How do you hold on to a protein surface that is mostly loop? The site we are considering mixes greasy side chains with charged ones and with exposed backbone, so a binder has to cover the nonpolar parts without stranding polar groups away from water. Our target is the DNA-binding domain protein of a 6-O-methylguanine DNA methyltransferase from Oxalobacter.

Here is the target sequence: MNNKVLLPETCSAVVKTSFGSIGVLTQFGKVKAIHIFPGMFLEKMPHDALSAEAVRQIQHYLAKPGMRLDLPVDMDGMEIHRKIWMELMAIPCGEVKTYGELGSILHFSPKVISEACEANPLALYIPSHRAIAISGPKGPVGEGDPSHPLVRIKYWLLKHEGFLHV

And here is the starting design, an 80-residue minibinder: MDIDDILDELLALAFSILLFFDKYSNYDEAIEAFEKKMYEIFENRGFDDDDDDFDDLMLIAYREFEKYFKKIFGDDDDDN

Backbone model:
């Protein structure tokens, strides 16, 4: 049973974006989750001071990339995933690494890198969008489909950060 | 007809192909897939090859595809 599914109605705040919605979950004085929903959901005003601060920083990032989100987070996950997330956080804004490159750095397979990216509980804070999936266990979902949610979100974020120029 | 919107779709297509580059045996195969899907996008939008902007859009799309490829996979040092 997967207890990591975040629904917009359970979020502490929901922000609309041009590519979907971003939900924030706060618990016990920490940001527990930041999730990018591909769909457009009703905005939800932050219900506490921490979720309001998280929304402020997310909106600042959406307006002007480059600054790291600075929030008290709960980076809950397997030890191996936390190592990978820390390496992802070292990728500068405007740069990317392939799963193969990350795997070479950390001595993990690209499959393990992929699993950690899929398990990312804190989108934008852990910049897994800067990791380029060459292939994964699910196959080429979104290959050649510019409207696919996974492609559209990653394309938008990398364009926003200056890696992809139009 | 919004040319900028078409161009953005073509560039997102380029990205979507390069994101899964392992699927292709080589660069030429990926370019062929990109070209085929570009023609599908043009057809779906009612845009054909005798439109004044067609050649310009194609040229830009191929140039950006190569640029994206180099940014994702290339470096200054050739690993022969």

Every structure and every change in binding that follows is computed, not measured.

At the outset, the binder's first helix supplies most of the interface. Its Phe15 lies against the target's Lys154, Tyr155, Leu158 and Leu164, while its Ser16, Phe20 and Lys23 follow the target loop from Val141 to Asp145. The binder's third helix reaches the target's tail, around Phe163 and Leu164. Each step makes substitutions in the binder and is judged against the baseline, meaning the best design so far.

We begin with Leu19→Glu, which according to the prediction binds worse than the baseline. The leucine rests on the target's Ile132, and the glutamate variant cannot be placed with confidence. A plausible reading is that a carboxylate gives up water beside this isoleucine and gets little in return.

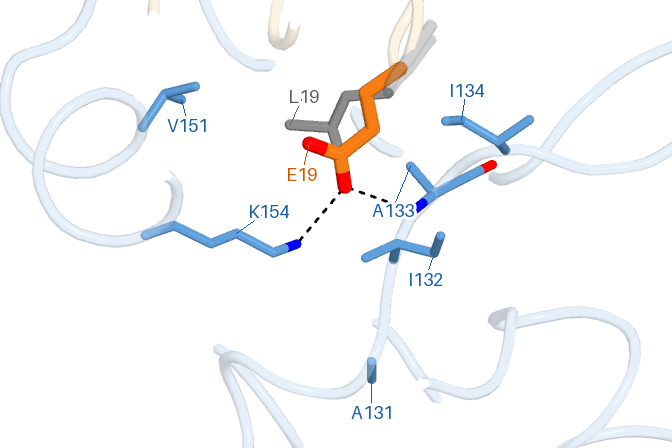
Leu19→Glu near the target's Ile132, Ile134 and Val151, with the old side chain gray, the new one orange and target residues blue. In every panel, a dashed line is a polar contact in that particular model; some don't hold up in repeat predictions, and the text doesn't count them.

Now take Ala12→Val + Phe15→Leu + Ile72→Leu. Next to the baseline, this variant is expected to bind worse. Originally, Ala12 fits against the target's Pro146 and Tyr155, Phe15 covers the target helix, and Ile72 touches the target's Ile132 and Phe163. No reliable arrangement emerges afterwards. All three positions stay nonpolar, which suggests that shape matters, though we cannot say where.

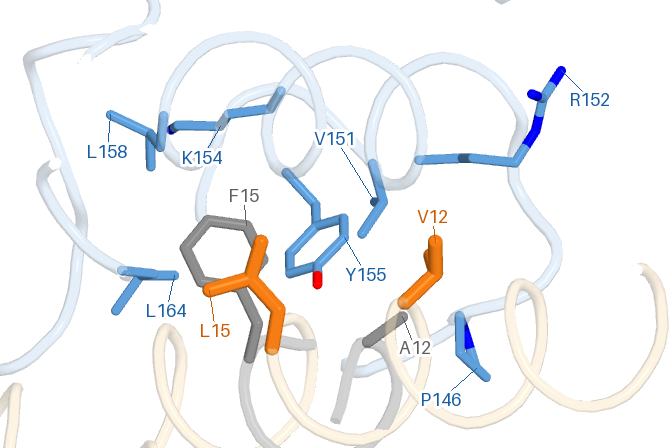
Phe15→Leu and Ala12→Val, with the target's Pro146, Tyr155, Leu158 and Leu164.

Following Phe15→Tyr alone, the complex shows severely impaired binding in the prediction. Only a hydroxyl has been added, yet the binder no longer has a well-defined position. The phenylalanine ring lies against the target's Leu158 and Leu164, so perhaps the hydroxyl finds neither room nor a hydrogen-bond partner there.

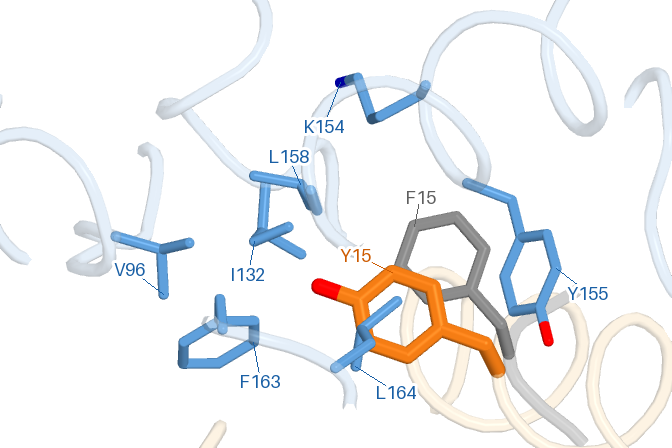
Phe15→Tyr, overlaid on the earlier design's pose, among the target's Lys154, Tyr155, Leu158 and Leu164.

With Lys23→Val + Lys71→Leu, predicted engagement with the target fades. Lys23 forms a salt bridge to the target's Glu143, and Lys71 both leans on the target's Phe163 and hydrogen-bonds to its backbone. The new contacts are uncertain, but neither replacement side chain can make those polar links, which may explain the loss.

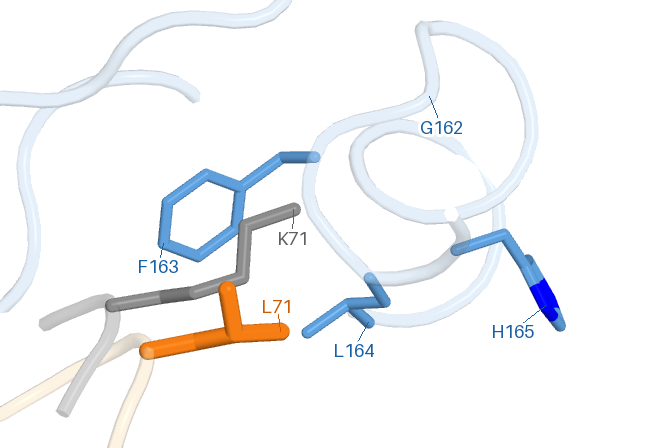
Lys71→Leu beside the target's Gly162, Phe163 and Leu164.

The next step, Leu11→Met + Ser16→Tyr + Phe20→Leu, is predicted to bind worse than the baseline. Leu11 meets the target's Val166, Phe20 lies along target residues 141 to 143, and Ser16 hydrogen-bonds to the backbone of the target's Gly144 and Asp145. A tyrosine could crowd that close approach, but with three substitutions and no trustworthy structure, this remains a guess.

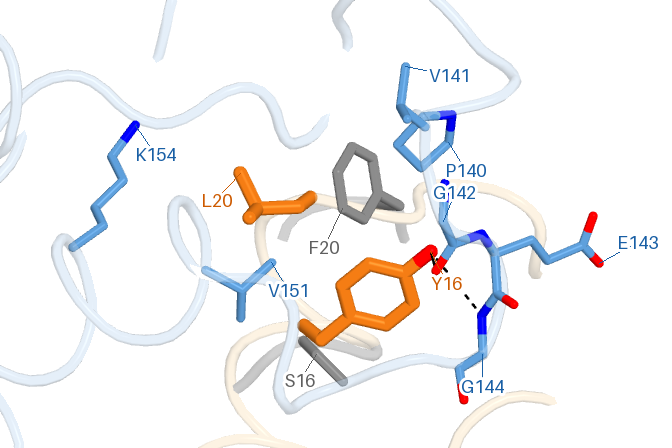
Ser16→Tyr and Phe20→Leu along the target's Val141, Gly142, Glu143 and Gly144.

Set beside the baseline, Leu13→Trp + Phe20→Arg has weaker computed binding. Leu13 sits on the target's Gly144 and Pro146, and Phe20 covers the adjoining stretch of loop. You might imagine arginine pairing with the target's Glu143, but no convincing complex appears to support that. Either the added bulk or the lost ring could be responsible.

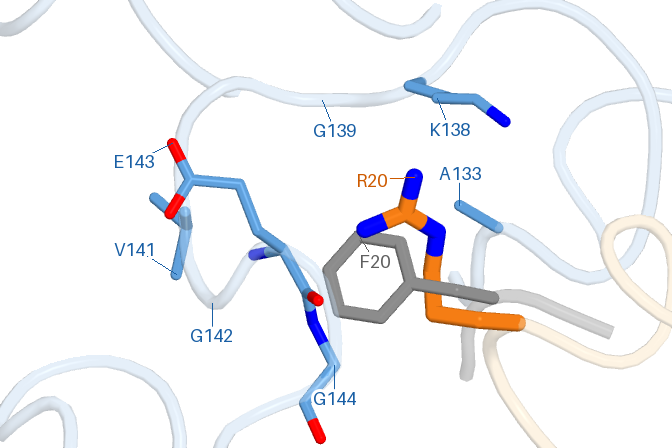
Phe20→Arg with the target's Lys138, Val141 and Glu143.

After Tyr68→Lys, modelled binding is impaired. The tyrosine presses against the target's Leu164 and hydrogen-bonds to the backbone of its His165. Where the lysine would sit is unresolved. It can donate a hydrogen bond too, but a flexible, charged chain is probably a poor substitute for a broad ring.

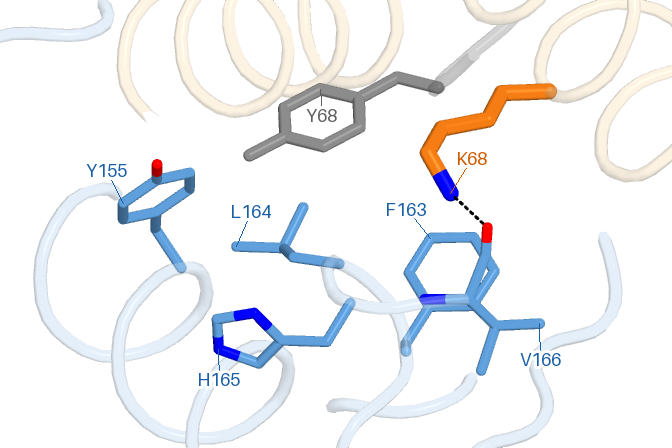
Tyr68→Lys near the target's Tyr155, Leu164 and His165.

For Glu9→Ala, engagement is expected to fall sharply. The glutamate simply rests against the target's Pro146, and the alanine variant yields no dependable placement. The contacts do not explain so large an effect.

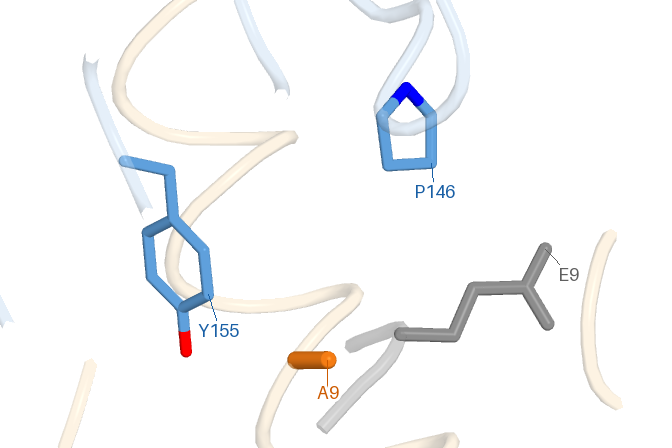
Glu9→Ala, overlaid on the earlier design's pose, with the target's Pro146 and Tyr155.

What about Glu9→Asp + Lys71→Arg + Ile72→Val? The prediction has it binding worse than the baseline. These substitutions keep charge and character while reshaping side chains that touch the target's Pro146, Phe163 and Ile132. Altered reach may be the trouble, although the complex is too uncertain to show it.

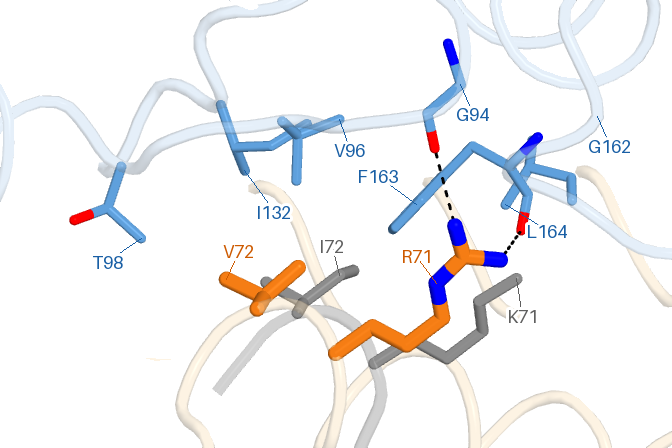
Lys71→Arg and Ile72→Val around the target's Ile132, Gly162 and Phe163.

Compared with the baseline, Leu11→Gln + Leu19→Phe is predicted to bind far worse. The leucines contact the target's Val166 and Ile132, respectively. One becomes polar and the other bulkier, and either might spoil a nonpolar fit, but we have no credible geometry to decide between them. Our baseline is still the starting design.

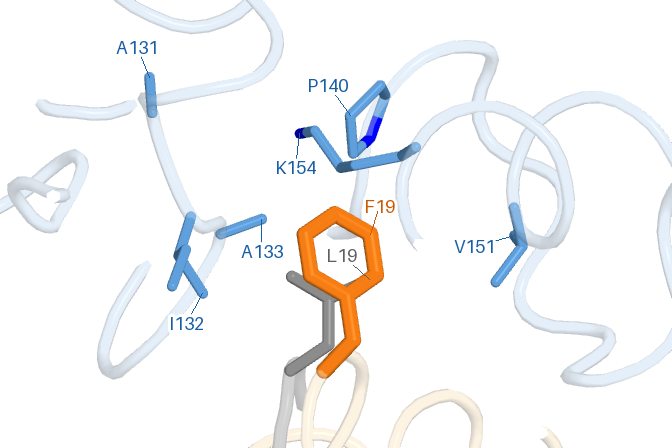
Leu19→Phe with the target's Ile132, Pro140 and Val151.

Following Asp8→Glu, the complex shows improved predicted binding. Like the aspartate, the glutamate hydrogen-bonds to the target's Tyr155 and forms a salt bridge with its Lys159, but it also lies against that tyrosine. The extra methylene seems to add packing while preserving the polar links. Elsewhere, backbone hydrogen bonds appear from Ser16 to the target's Gly144 and from Leu19 to its Ala133 and Ile134, while some packing on the target's Pro146 and Ile134 is lost. We carry Glu8 forward.

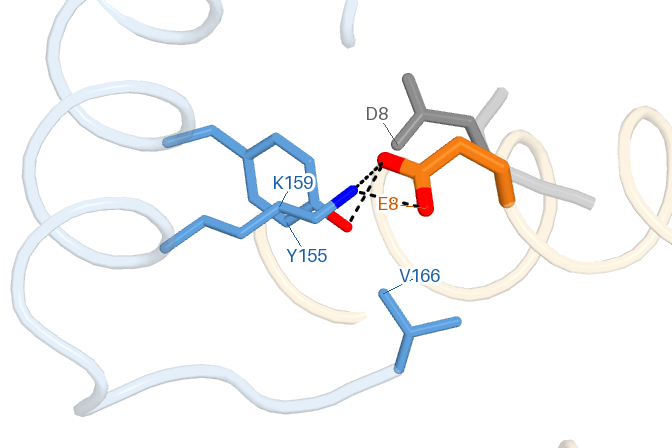
Asp8→Glu beside the target's Tyr155, Lys159 and Val166.

With Ala12→Val + Tyr24→Phe, modelled engagement weakens relative to this new baseline. Valine keeps the alanine's contact with the target's Tyr155 but trades Pro146 for Arg152. Phe24, lacking the hydroxyl, loses the hydrogen bond and packing with the target's Glu143. Glu8 also loses its hydrogen bond to Tyr155, and Ser16 its backbone-to-backbone bond with the target's Gly144, so the larger valine may be nudging the helix out of place.

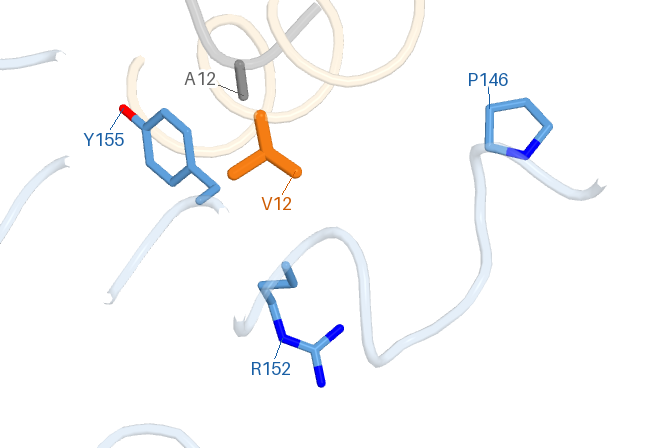
Ala12→Val among the target's Pro146, Arg152 and Tyr155.

According to the prediction, Glu8→Gln + Ala12→Gly binds worse than the baseline. Glutamine hydrogen-bonds to the target's Lys159 but gives up the salt bridge and the contacts with Tyr155. Glycine only grazes the target's Pro146 and Tyr155, where alanine sat snugly. The missing charge and the missing methyl could both contribute.

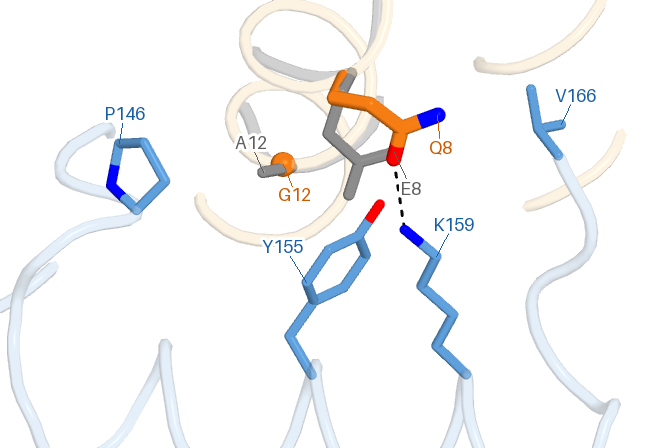
Glu8→Gln and Ala12→Gly with the target's Pro146, Tyr155 and Lys159.

Next to the baseline, Ser16→Gly + Lys23→Arg + Tyr24→Phe is expected to bind better. Glycine gives up the serine's hydrogen bonds to the target loop and just brushes its Pro146 and Val151. Arg23 keeps the salt bridge to the target's Glu143 and adds a bond to that residue's backbone, though it leaves Pro140. Phe24 has no lasting contact.

Why would giving up so much help? The binder shifts. Its Leu11 now reaches the target's Tyr155, its Ile17 meets Pro146, and its Leu19 backbone bonds to Lys138, although other contacts go, including the Glu8 hydrogen bond to Tyr155. Removing the serine side chain may permit a better seating, but no substitution is isolated here. All three enter the baseline.

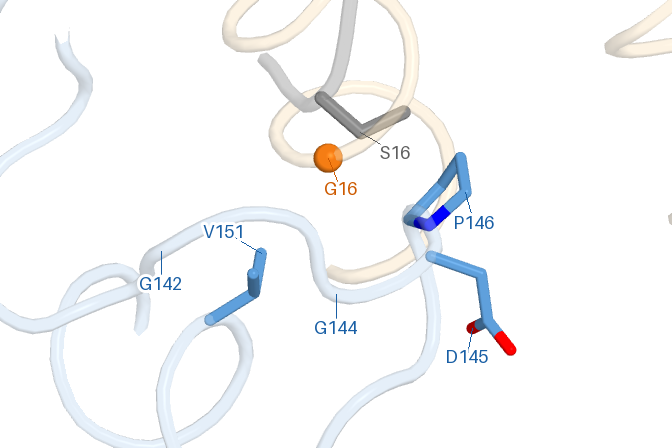
Ser16→Gly near the target's Gly144, Asp145, Pro146 and Val151.

After Leu13→Phe + Lys37→Phe, computed binding is greatly impaired. In the baseline, Leu13 skims the target's Pro146, while Lys37, from the binder's second helix, rests on it. Aromatic rings often pair well with proline, but two here may be more than the space allows. The variant has no clear placement to check that against.

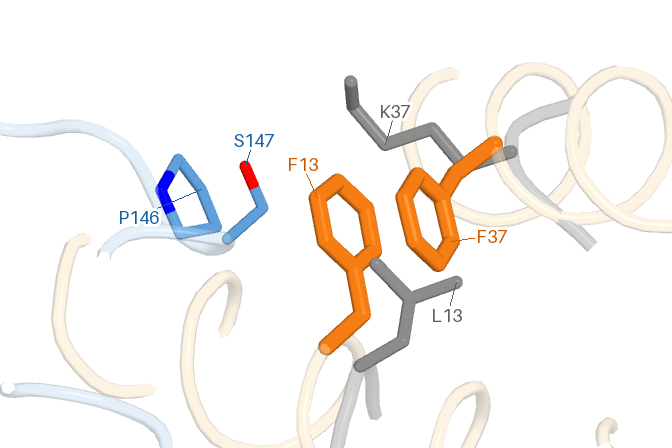
Leu13→Phe and Lys37→Phe beside the target's Pro146 and Ser147.

For Leu13→Met + Lys71→Asn + Phe73→Ile, predicted engagement drops steeply. Besides Leu13's light touch on the target's Pro146, the baseline has Lys71 on its Phe163 and Phe73 back on its Ile134. Smaller side chains on the third helix might uncover those nonpolar residues, but the new arrangement is undetermined and the blame cannot be divided.

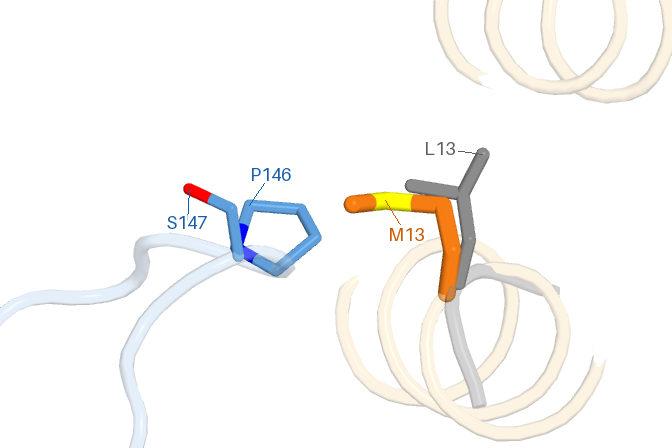
Leu13→Met with the target's Pro146 and Ser147.

Now consider Glu64→Asn + Tyr68→Trp, which the prediction has binding far better than the baseline. Glu64 has no persistent partner, whereas Asn64 lies against the target's Val166. Trp68 keeps the tyrosine's packing on the target's Tyr155 and Leu164, extends to Val166, and hydrogen-bonds to the backbone of His165. The binder's Lys67 bonds to that backbone too, its Ile72 regains Phe163, and its Glu8 recovers the hydrogen bond to Tyr155. The larger ring plausibly spans the target's helix and tail, though removing the charge at position 64 may help as well. We keep both.

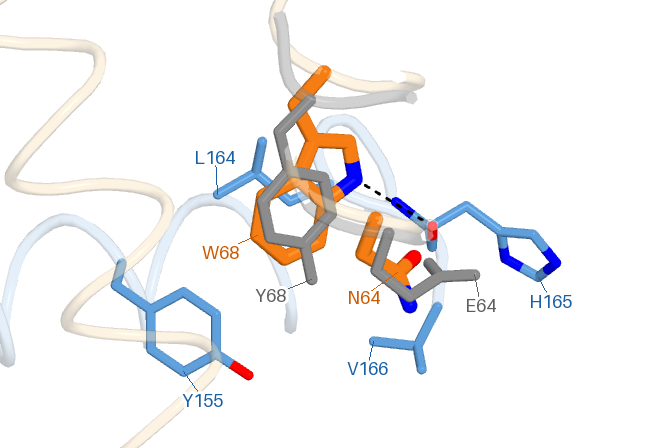
Tyr68→Trp and Glu64→Asn with the target's Tyr155, Leu164, His165 and Val166.

That gives us the best design overall, Asp8→Glu + Ser16→Gly + Lys23→Arg + Tyr24→Phe + Glu64→Asn + Tyr68→Trp, predicted to bind far better than the start and with a confidently modelled interface.

Its sequence is: MDIDDILEELLALAFGILLFFDRFSNYDEAIEAFEKKMYEIFENRGFDDDDDDFDDLMLIAYRNFEKWFKKIFGDDDDDN

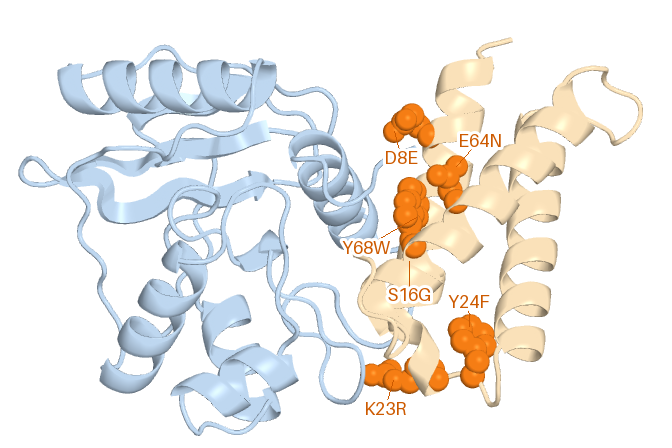
The whole final complex, with the target pale blue, the binder pale orange and side chains that differ from the start as orange spheres.

So what does this target want from a binder? The predictions favor a nonpolar center, with phenylalanine at binder position 15 against the target helix and leucine at 19 against the target's Ile132. Around the target's Tyr155, they favor glutamate at 8, which also pairs with Lys159, along with leucine at 11 and alanine at 12. At the target's tail they favor tryptophan at 68 together with asparagine at 64, with the binder's Lys67 and Lys71 bonding to exposed backbone, and its Ile72 and Phe73 covering nearby nonpolar residues. Along the target loop, they favor keeping the binder's Phe20 and taking Gly16, Arg23 and Phe24 as a set, although none of that trio is a steady contact in the final model.

The clearest things to avoid, each predicted from a single substitution, are a hydroxyl on the ring at 15, a carboxylate at 19, lysine at 68 and, for unexplained reasons, alanine at 9. More tentatively, since the evidence comes from combinations, the predictions discourage resizing position 12 or crowding the target's Pro146 with large rings.